The antibody Fv covered one face of a small YetF domain-containing protein from Bacillota. That surface consisted of a helix bearing acidic and basic side chains and a histidine, the loop and helical turn that followed it, and a lysine-bearing edge from earlier in the chain. All structures and outcomes were computed, so any change in binding described here is a prediction rather than an experimental result.

Target sequence: MNIPTSTFTYLPSEIISDGKIVKKNLIELNLTEKWVHDELKKHGIQTMQEVFYAEIQKDGSLFINK

Starting design: VH: EVQLVESGGGLIQPGGSLRLSCAASGLDFDDSYMHWVRQAPGKGLEWVSVLWGNGEKYYADSVKGRFTISRNNSKNTLYLQMNSLRAEDTAIYYCAREFDFRLDSWGQGTLVTVSS VL: DIQMTQSPSSVSASVGDRVTITCRASQGIDKFLAWYQQKPGKAPQLLIYAASNLESGVPPRFSGSGSGTDFTLTITSLQPEDFASYYCQQDYDSDSLTFGGGTKVEIK

The two are predicted to dock like this:
Amino acid sequence: MNIPTSTFTYLPSEIISDGKIVKKNLIELNLTEKWVHDELKKHGIQTMQEVFYAEIQKDGSLFINK
Amino acid sequence: EVQLVESGGGLIQPGGSLRLSCAASGLDFDDSYMHWVRQAPGKGLEWVSVLWGNGEKYYADSVKGRFTISRNNSKNTLYLQMNSLRAEDTAIYYCAREFDFRLDSWGQGTLVTVSS
Amino acid sequence: DIQMTQSPSSVSASVGDRVTITCRASQGIDKFLAWYQQKPGKAPQLLIYAASNLESGVPPRFSGSGSGTDFTLTITSLQPEDFASYYCQQDYDSDSLTFGGGTKVEIK
């Protein structure tokens, strides 16, 4: 499932900060916590705590900085 | 320290209903994903359901349409409403907390026996 | 659902023995596998997460390995408190967890 690109101008991009999901941003982006967990697992992320920062990109993909 | 205490188990006839409770302390339901896992006597573990912090709910196929997971945040309590119970639902029911992709805390379990 | 096939179903061993338990997934699950120990009459306890990481407080005689479909739990010097049942569990599928059938480790 990809984020609609037409809404990026006014929406937050930060998904994970210091190993924790930024829940209010998920709500604004109409994303689920299940989606975030599934995306992290697709990237081989084994624990939430190893993610320093993650953001949603314009193409709807997740950028992860460990 | 996370502590989980299940209650509400007992003997019920097939077709009956029962509500299990899991009193939690040392955790925030918004930051935790809560599971029910059951174990039939002498058998292995079977996952039943999960409730995510944002309210998303998922169920094993064997219980879909019959069981409902829910919570009351002000009481810090997780629930499992079990309807249309069958003999094969006989088990010890555990609640468990998922943190960081693993079930790291478990309650002691509560026994549900479904028998005529 | 991802099926987890665990073997053996039971093993008889003596204190000091090396015990190896295997778990196989019906599809690739990367390293999203956990191991639990359950003593008689008790709730399960997490031993290993992400295939190879020891949970805090778990003795170093326990180790896990594997990725993809084939996983192993090893106890390098069995102790009296290790006579228990062991379960693997996949967490690759976030909305449909499954456990292996279990391995009972019994005193010889």

The prefixes H: and L: mark the antibody's heavy and light chains, and residues without a prefix belong to the target. Numbering runs sequentially along each chain and follows no antibody scheme. Each step was compared with the reference, meaning the best design up to that point, beginning with the starting design.

Step 1 combined H:E56→M + L:S94→R. H:E56, in CDR-H2, rested against T32, while L:S94, in CDR-L3, hydrogen-bonded to D38 and K41. The pair ranked worse. The complex could not be modelled reliably, so no new contacts could be read. A long, positive arginine may have fitted poorly near K34 and K41, but its effect could not be separated from that of the methionine.

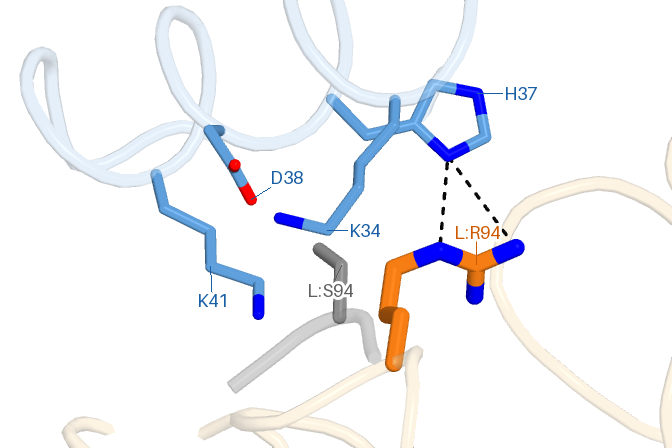
L:S94→R is shown with K34, H37, D38 and K41, with the old side chain in gray, the new one in orange and target residues in blue, as in all the close-ups. These views use one predicted model apiece and draw its polar contacts as dashes; a bond that most other predictions lack is treated as absent in the text.

Step 2 changed the same positions, with H:E56→W + L:S94→D, again replacing the T32 contact and the serine bonded to D38 and K41. This was predicted to be harmful, and the binder's placement was uncertain. An aspartate could attract K41 but repel D38, whereas a hydroxyl can bond with either. The bulky tryptophan was an equally possible cause.

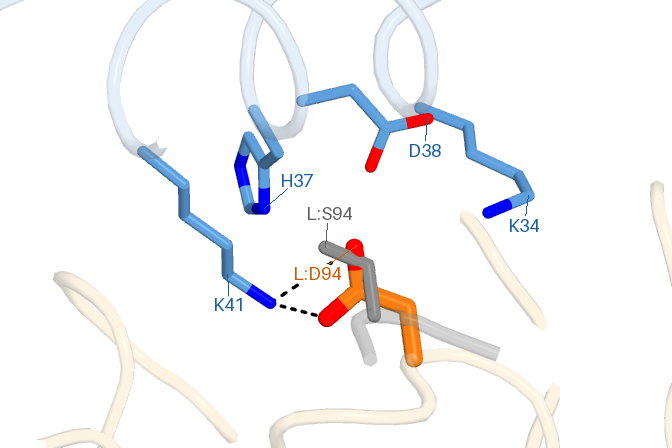
L:S94→D is shown with K34, H37, D38 and K41.

Step 3 made L:S94→Y alone, exchanging the small partner of D38 and K41 for an aromatic ring with a hydroxyl. It ranked worse and gave no trustworthy binding geometry. Here the loss belonged to L:94 itself. All three replacements were larger than serine, which suggested limited room beside the helix.

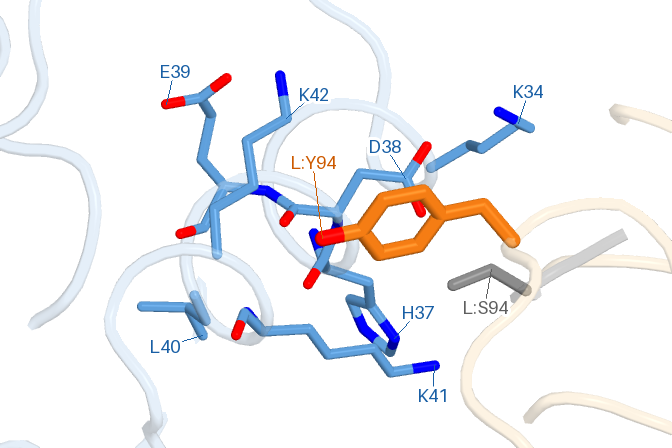
L:S94→Y, laid onto the earlier design's pose, is shown with K34, H37, D38, E39, L40, K41 and K42.

Step 4 was H:N54→D, at a CDR-H2 asparagine that lay against E33. The variant ranked far better and became the reference. The aspartate kept that contact and added a hydrogen bond to the E33 backbone, while H:F101 lost touch with M48. A carboxylate is a good acceptor for a backbone amide, which may have helped. However, it also sat near the negative side chain of E33, so the contacts did not fully explain such a large gain.

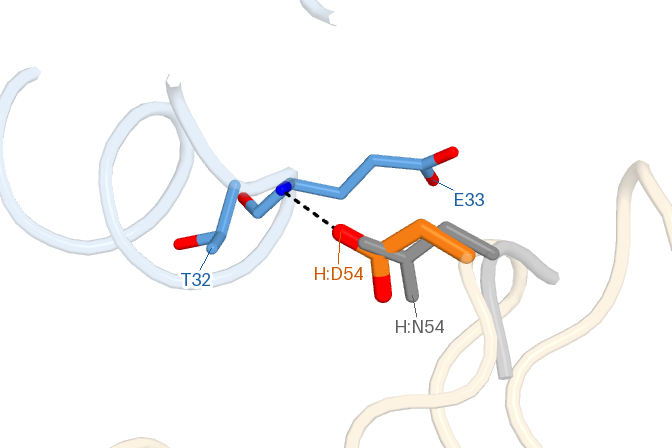
H:N54→D is shown with T32 and E33.

Step 5 introduced L:K31→T in CDR-L1, where the lysine only grazed Q46. The ranking was essentially unchanged, and the mutation was not kept. Threonine formed a hydrogen bond to Q46, and H:F101 gained a contact with I45. A bond at the exposed rim may have been worth little more than the bonds to water that it replaced.

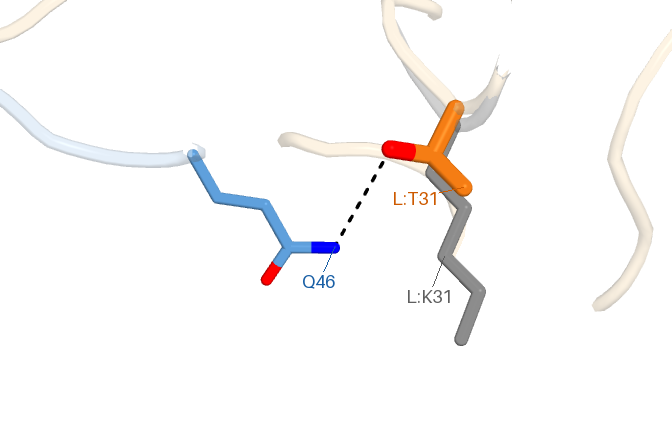
L:K31→T is shown with Q46.

Step 6 tested H:F29→D, at a CDR-H1 position with no lasting target contact. It was predicted to be helpful and was carried forward. The aspartate did not reach the target either, but nearby H:D31 gained a hydrogen bond to the I21 backbone and recovered the K23 salt bridge seen in the starting design. It also came close to the like charge of E33. The benefit was probably indirect, through a shift in the loop. Since a phenylalanine here usually anchors CDR-H1 in the domain, the mutation could carry a folding cost.

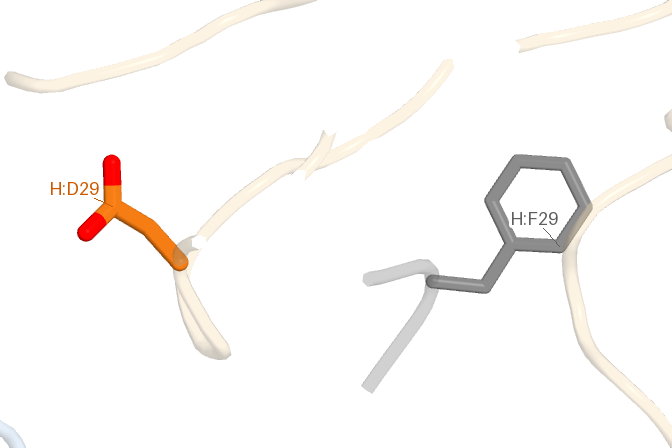
H:F29→D is shown with the old binder laid onto the new pose, and no target residue was close enough to draw.

Step 7, L:D93→N, removed a charge from a CDR-L3 residue that made no consistent contact with the target. The prediction was that it was harmless, with no gain, so the reference stood. The asparagine also stayed clear of the target, suggesting that this charge mattered little.

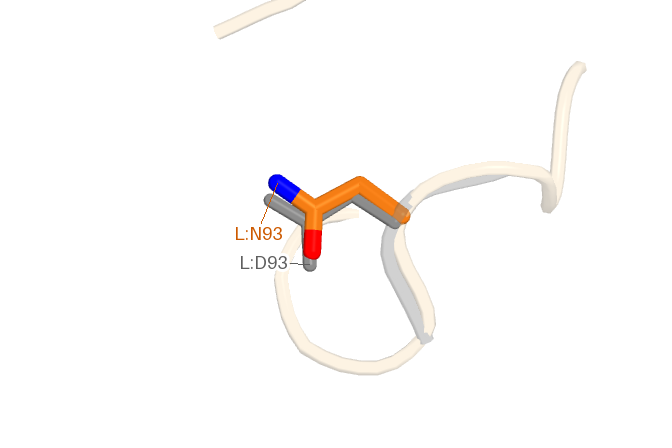
L:D93→N is shown with no target residue near enough to be drawn.

Step 8 lengthened an acidic side chain with H:D54→E. The aspartate had leaned on E33 and hydrogen-bonded to it, both through its own backbone and to that of E33. The variant ranked about level, and aspartate was retained. Glutamate kept only the proximity to the negative charge of E33, and two light-chain links disappeared: the L:S94 hydrogen bond to K41 and the L:D95 salt bridge with K34. That these losses cost so little suggested that the acidic character of H:54 counted for more than any particular bond.

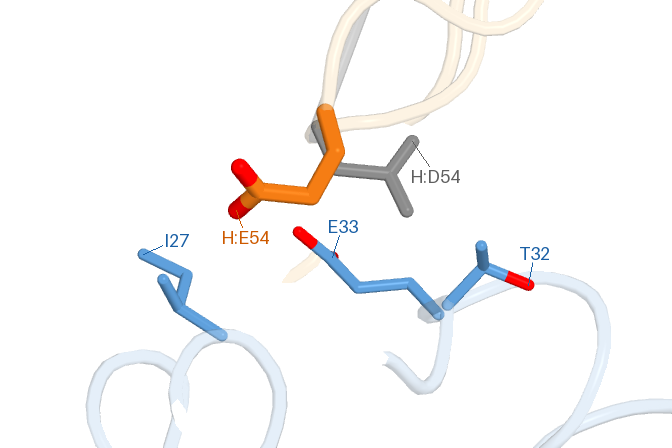
H:D54→E is shown with I27, T32 and E33.

Step 9 was H:F101→S. This CDR-H3 ring nestled among H37, L40, K41, I45, Q46 and T47, where the helix met the following loop. The mutation was predicted to be very harmful. Serine merely brushed H37 and Q46. Farther away, H:D31 lost its bonds to I21 and K23, and H:D54 lost its backbone hydrogen bond to E33. The ring probably filled a largely nonpolar hollow and steadied the whole heavy chain on the target.

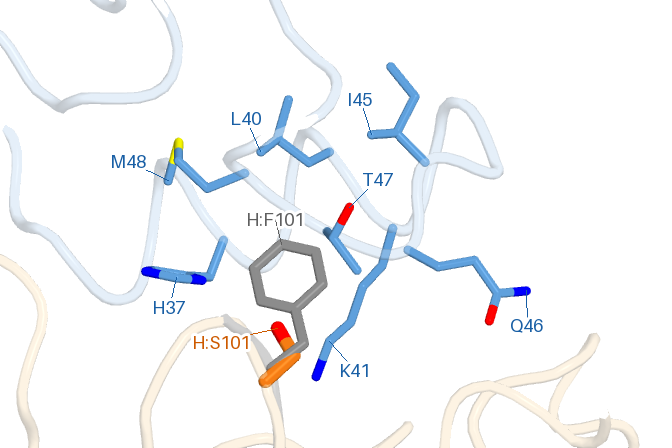
H:F101→S is shown with H37, L40, K41, I45, Q46, T47 and M48.

Step 10 paired H:D54→N + H:F101→I, replacing both the aspartate bonded to E33 and the ring in that hollow. The result ranked far worse, with no dependable model of the complex. Branched isoleucine may have filled the space less well than a flat ring. However, the pair also undid the large gain of step 4, so isoleucine could not be judged on its own.

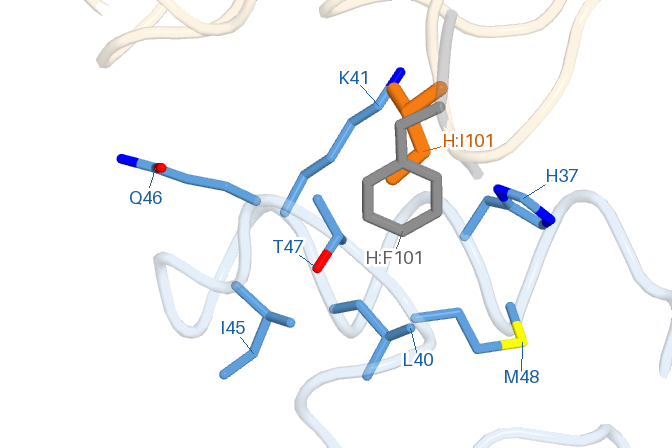
H:F101→I is shown with H37, L40, K41, I45, Q46, T47 and M48.

Step 11 made H:D54→Y + H:D100→T. The first aspartate bonded to E33. The second, in CDR-H3, lay along T47, M48 and Q49 and hydrogen-bonded to the M48 backbone. Together the mutations were predicted to do substantial harm. Tyrosine reached K23, I27 and E33, and both it and H:G53 bonded to E33 through their backbones. Threonine kept the M48 bond and touched Q49, but no longer T47. Meanwhile, H:D30 lost its backbone bond to K23, and H:D31 its links to I21 and K23. The tyrosine may have crowded CDR-H1 away from that edge, although losing either acid could also have contributed.

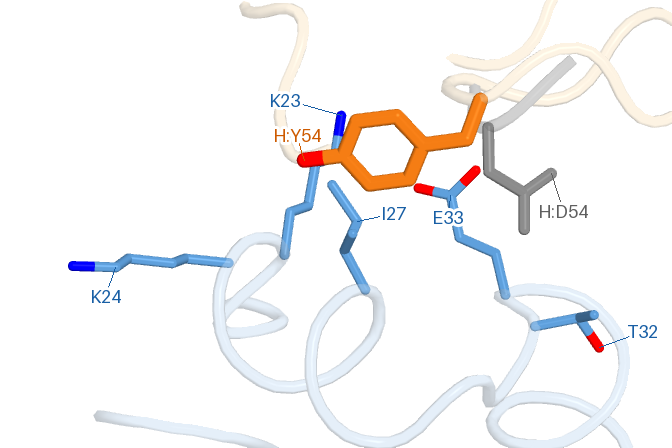
H:D54→Y is shown with K23, K24, I27, T32 and E33.

Step 12 brought together H:Y58→Q + L:K31→T. The CDR-H2 tyrosine lay against K34, and the lysine made only glancing contact with Q46. This design ranked better and took over as the reference. Glutamine preserved the K34 contact, and threonine again bonded to Q46. L:S94 lost its bond to K41, and L:D95 no longer lay closely against K34. Threonine alone had been neutral in step 5, which hinted at a role for glutamine, but the reference had since changed and glutamine was never tested alone. The contacts offered no clear explanation.

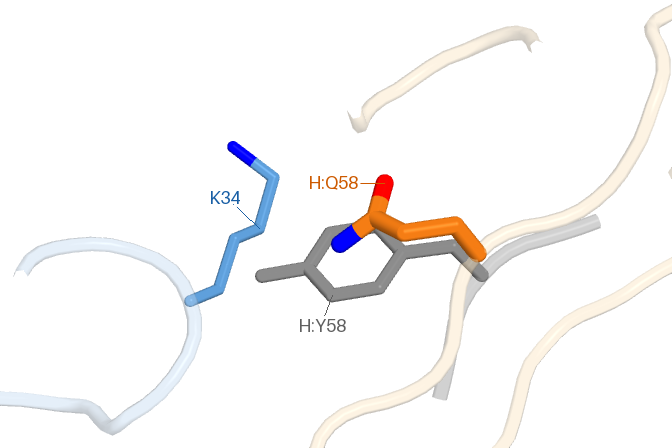
H:Y58→Q is shown with K34.

Step 13, H:Y33→F, removed the hydroxyl from a CDR-H1 tyrosine that both touched and hydrogen-bonded to E33 and H37. It ranked below the reference. The ring still met both residues, but its hydrogen bonds were gone, and a new bond from the H:G53 backbone to E33 did not compensate. The hydroxyl probably mattered because it satisfied two polar target groups that the ring partly shielded from water.

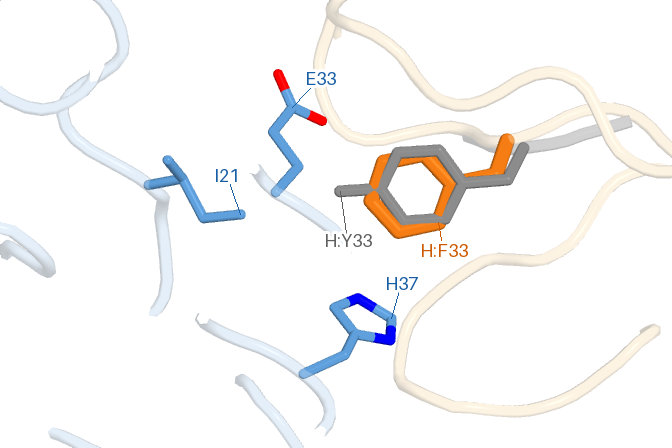
H:Y33→F is shown with I21, E33 and H37.

Step 14 joined H:E98→S + L:T31→Y. The CDR-H3 glutamate only skimmed H37, and the threonine hydrogen-bonded to Q46. The predicted effect was strongly harmful. Serine made no persistent target contact, while tyrosine lay against G44 and Q46 and bonded to the G44 backbone. L:N53 gained a bond to Q46, and the L:S94 and L:D95 contacts lost in step 12 returned, although H:D100 lost its close contact with Q49. These mostly added contacts did not explain the drop. H:E98 may have supported the shape of CDR-H3, but neither mutation was isolated.

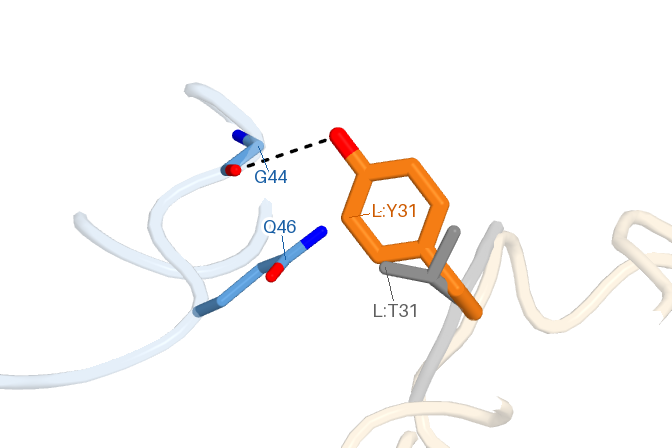
L:T31→Y is shown with G44 and Q46.

Step 15 was H:W52→D, at a CDR-H2 tryptophan that spread across E33, K34 and H37. The variant ranked far worse, and its position on the target could not be established. Aspartate presumably gave up a broad contact surface on the helix while bringing another negative charge near E33.

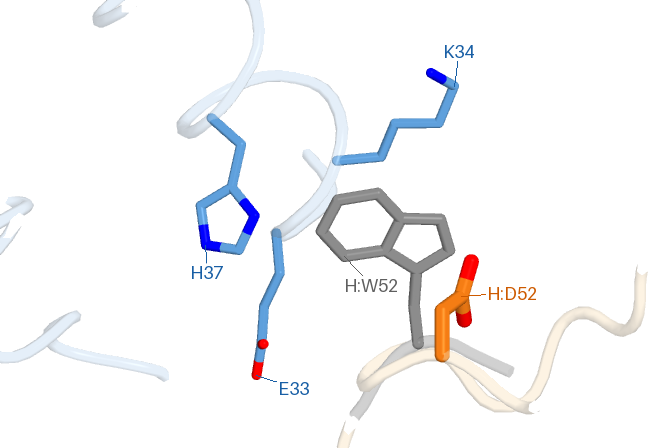
H:W52→D is shown with E33, K34 and H37.

The best design overall was the one from step 12, carrying H:F29→D + H:N54→D + H:Y58→Q + L:K31→T. It ranked far better than the start, and its interface was predicted with confidence.

Final design: VH: EVQLVESGGGLIQPGGSLRLSCAASGLDDDDSYMHWVRQAPGKGLEWVSVLWGDGEKQYADSVKGRFTISRNNSKNTLYLQMNSLRAEDTAIYYCAREFDFRLDSWGQGTLVTVSS VL: DIQMTQSPSSVSASVGDRVTITCRASQGIDTFLAWYQQKPGKAPQLLIYAASNLESGVPPRFSGSGSGTDFTLTITSLQPEDFASYYCQQDYDSDSLTFGGGTKVEIK

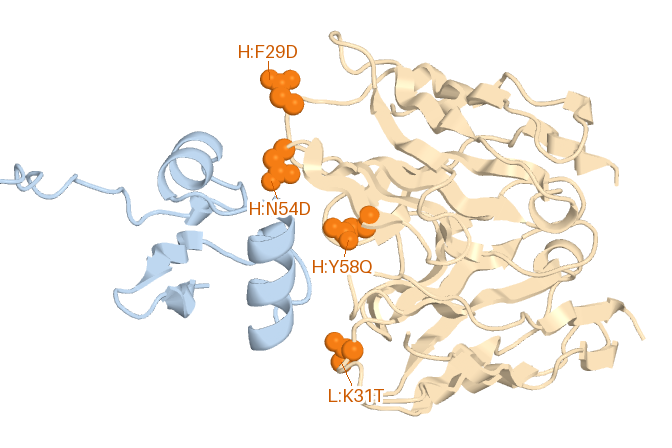
The final complex is shown with the target in pale blue, the binder in pale orange and the side chains that differ from the start as orange spheres.

Against this target, the predictions favored an aromatic core: phenylalanine at H:101 in the hollow by H37, L40, K41 and I45, tryptophan at H:52 across the helix, and tyrosine at H:33 with its hydroxyl bonded to E33 and H37. Around that core they favored an acid at H:54, either aspartate or glutamate, and a small serine at L:94 beside D38. Aspartate at H:29 helped without touching the target, and glutamine at H:58 with threonine at L:31 helped as a pair.

In the final model, H:D30, H:D31 and L:D95 formed salt bridges with K20, K23 and K34, respectively, and H:D100 bonded to the backbone of M48 and Q49, though none of these binder positions was mutated alone. The predictions argued against replacing the core rings with small polar residues, removing the H:Y33 hydroxyl or adding bulk at L:94. They also gave little reason to pursue extra contacts at the rim, which did not reliably improve the ranking.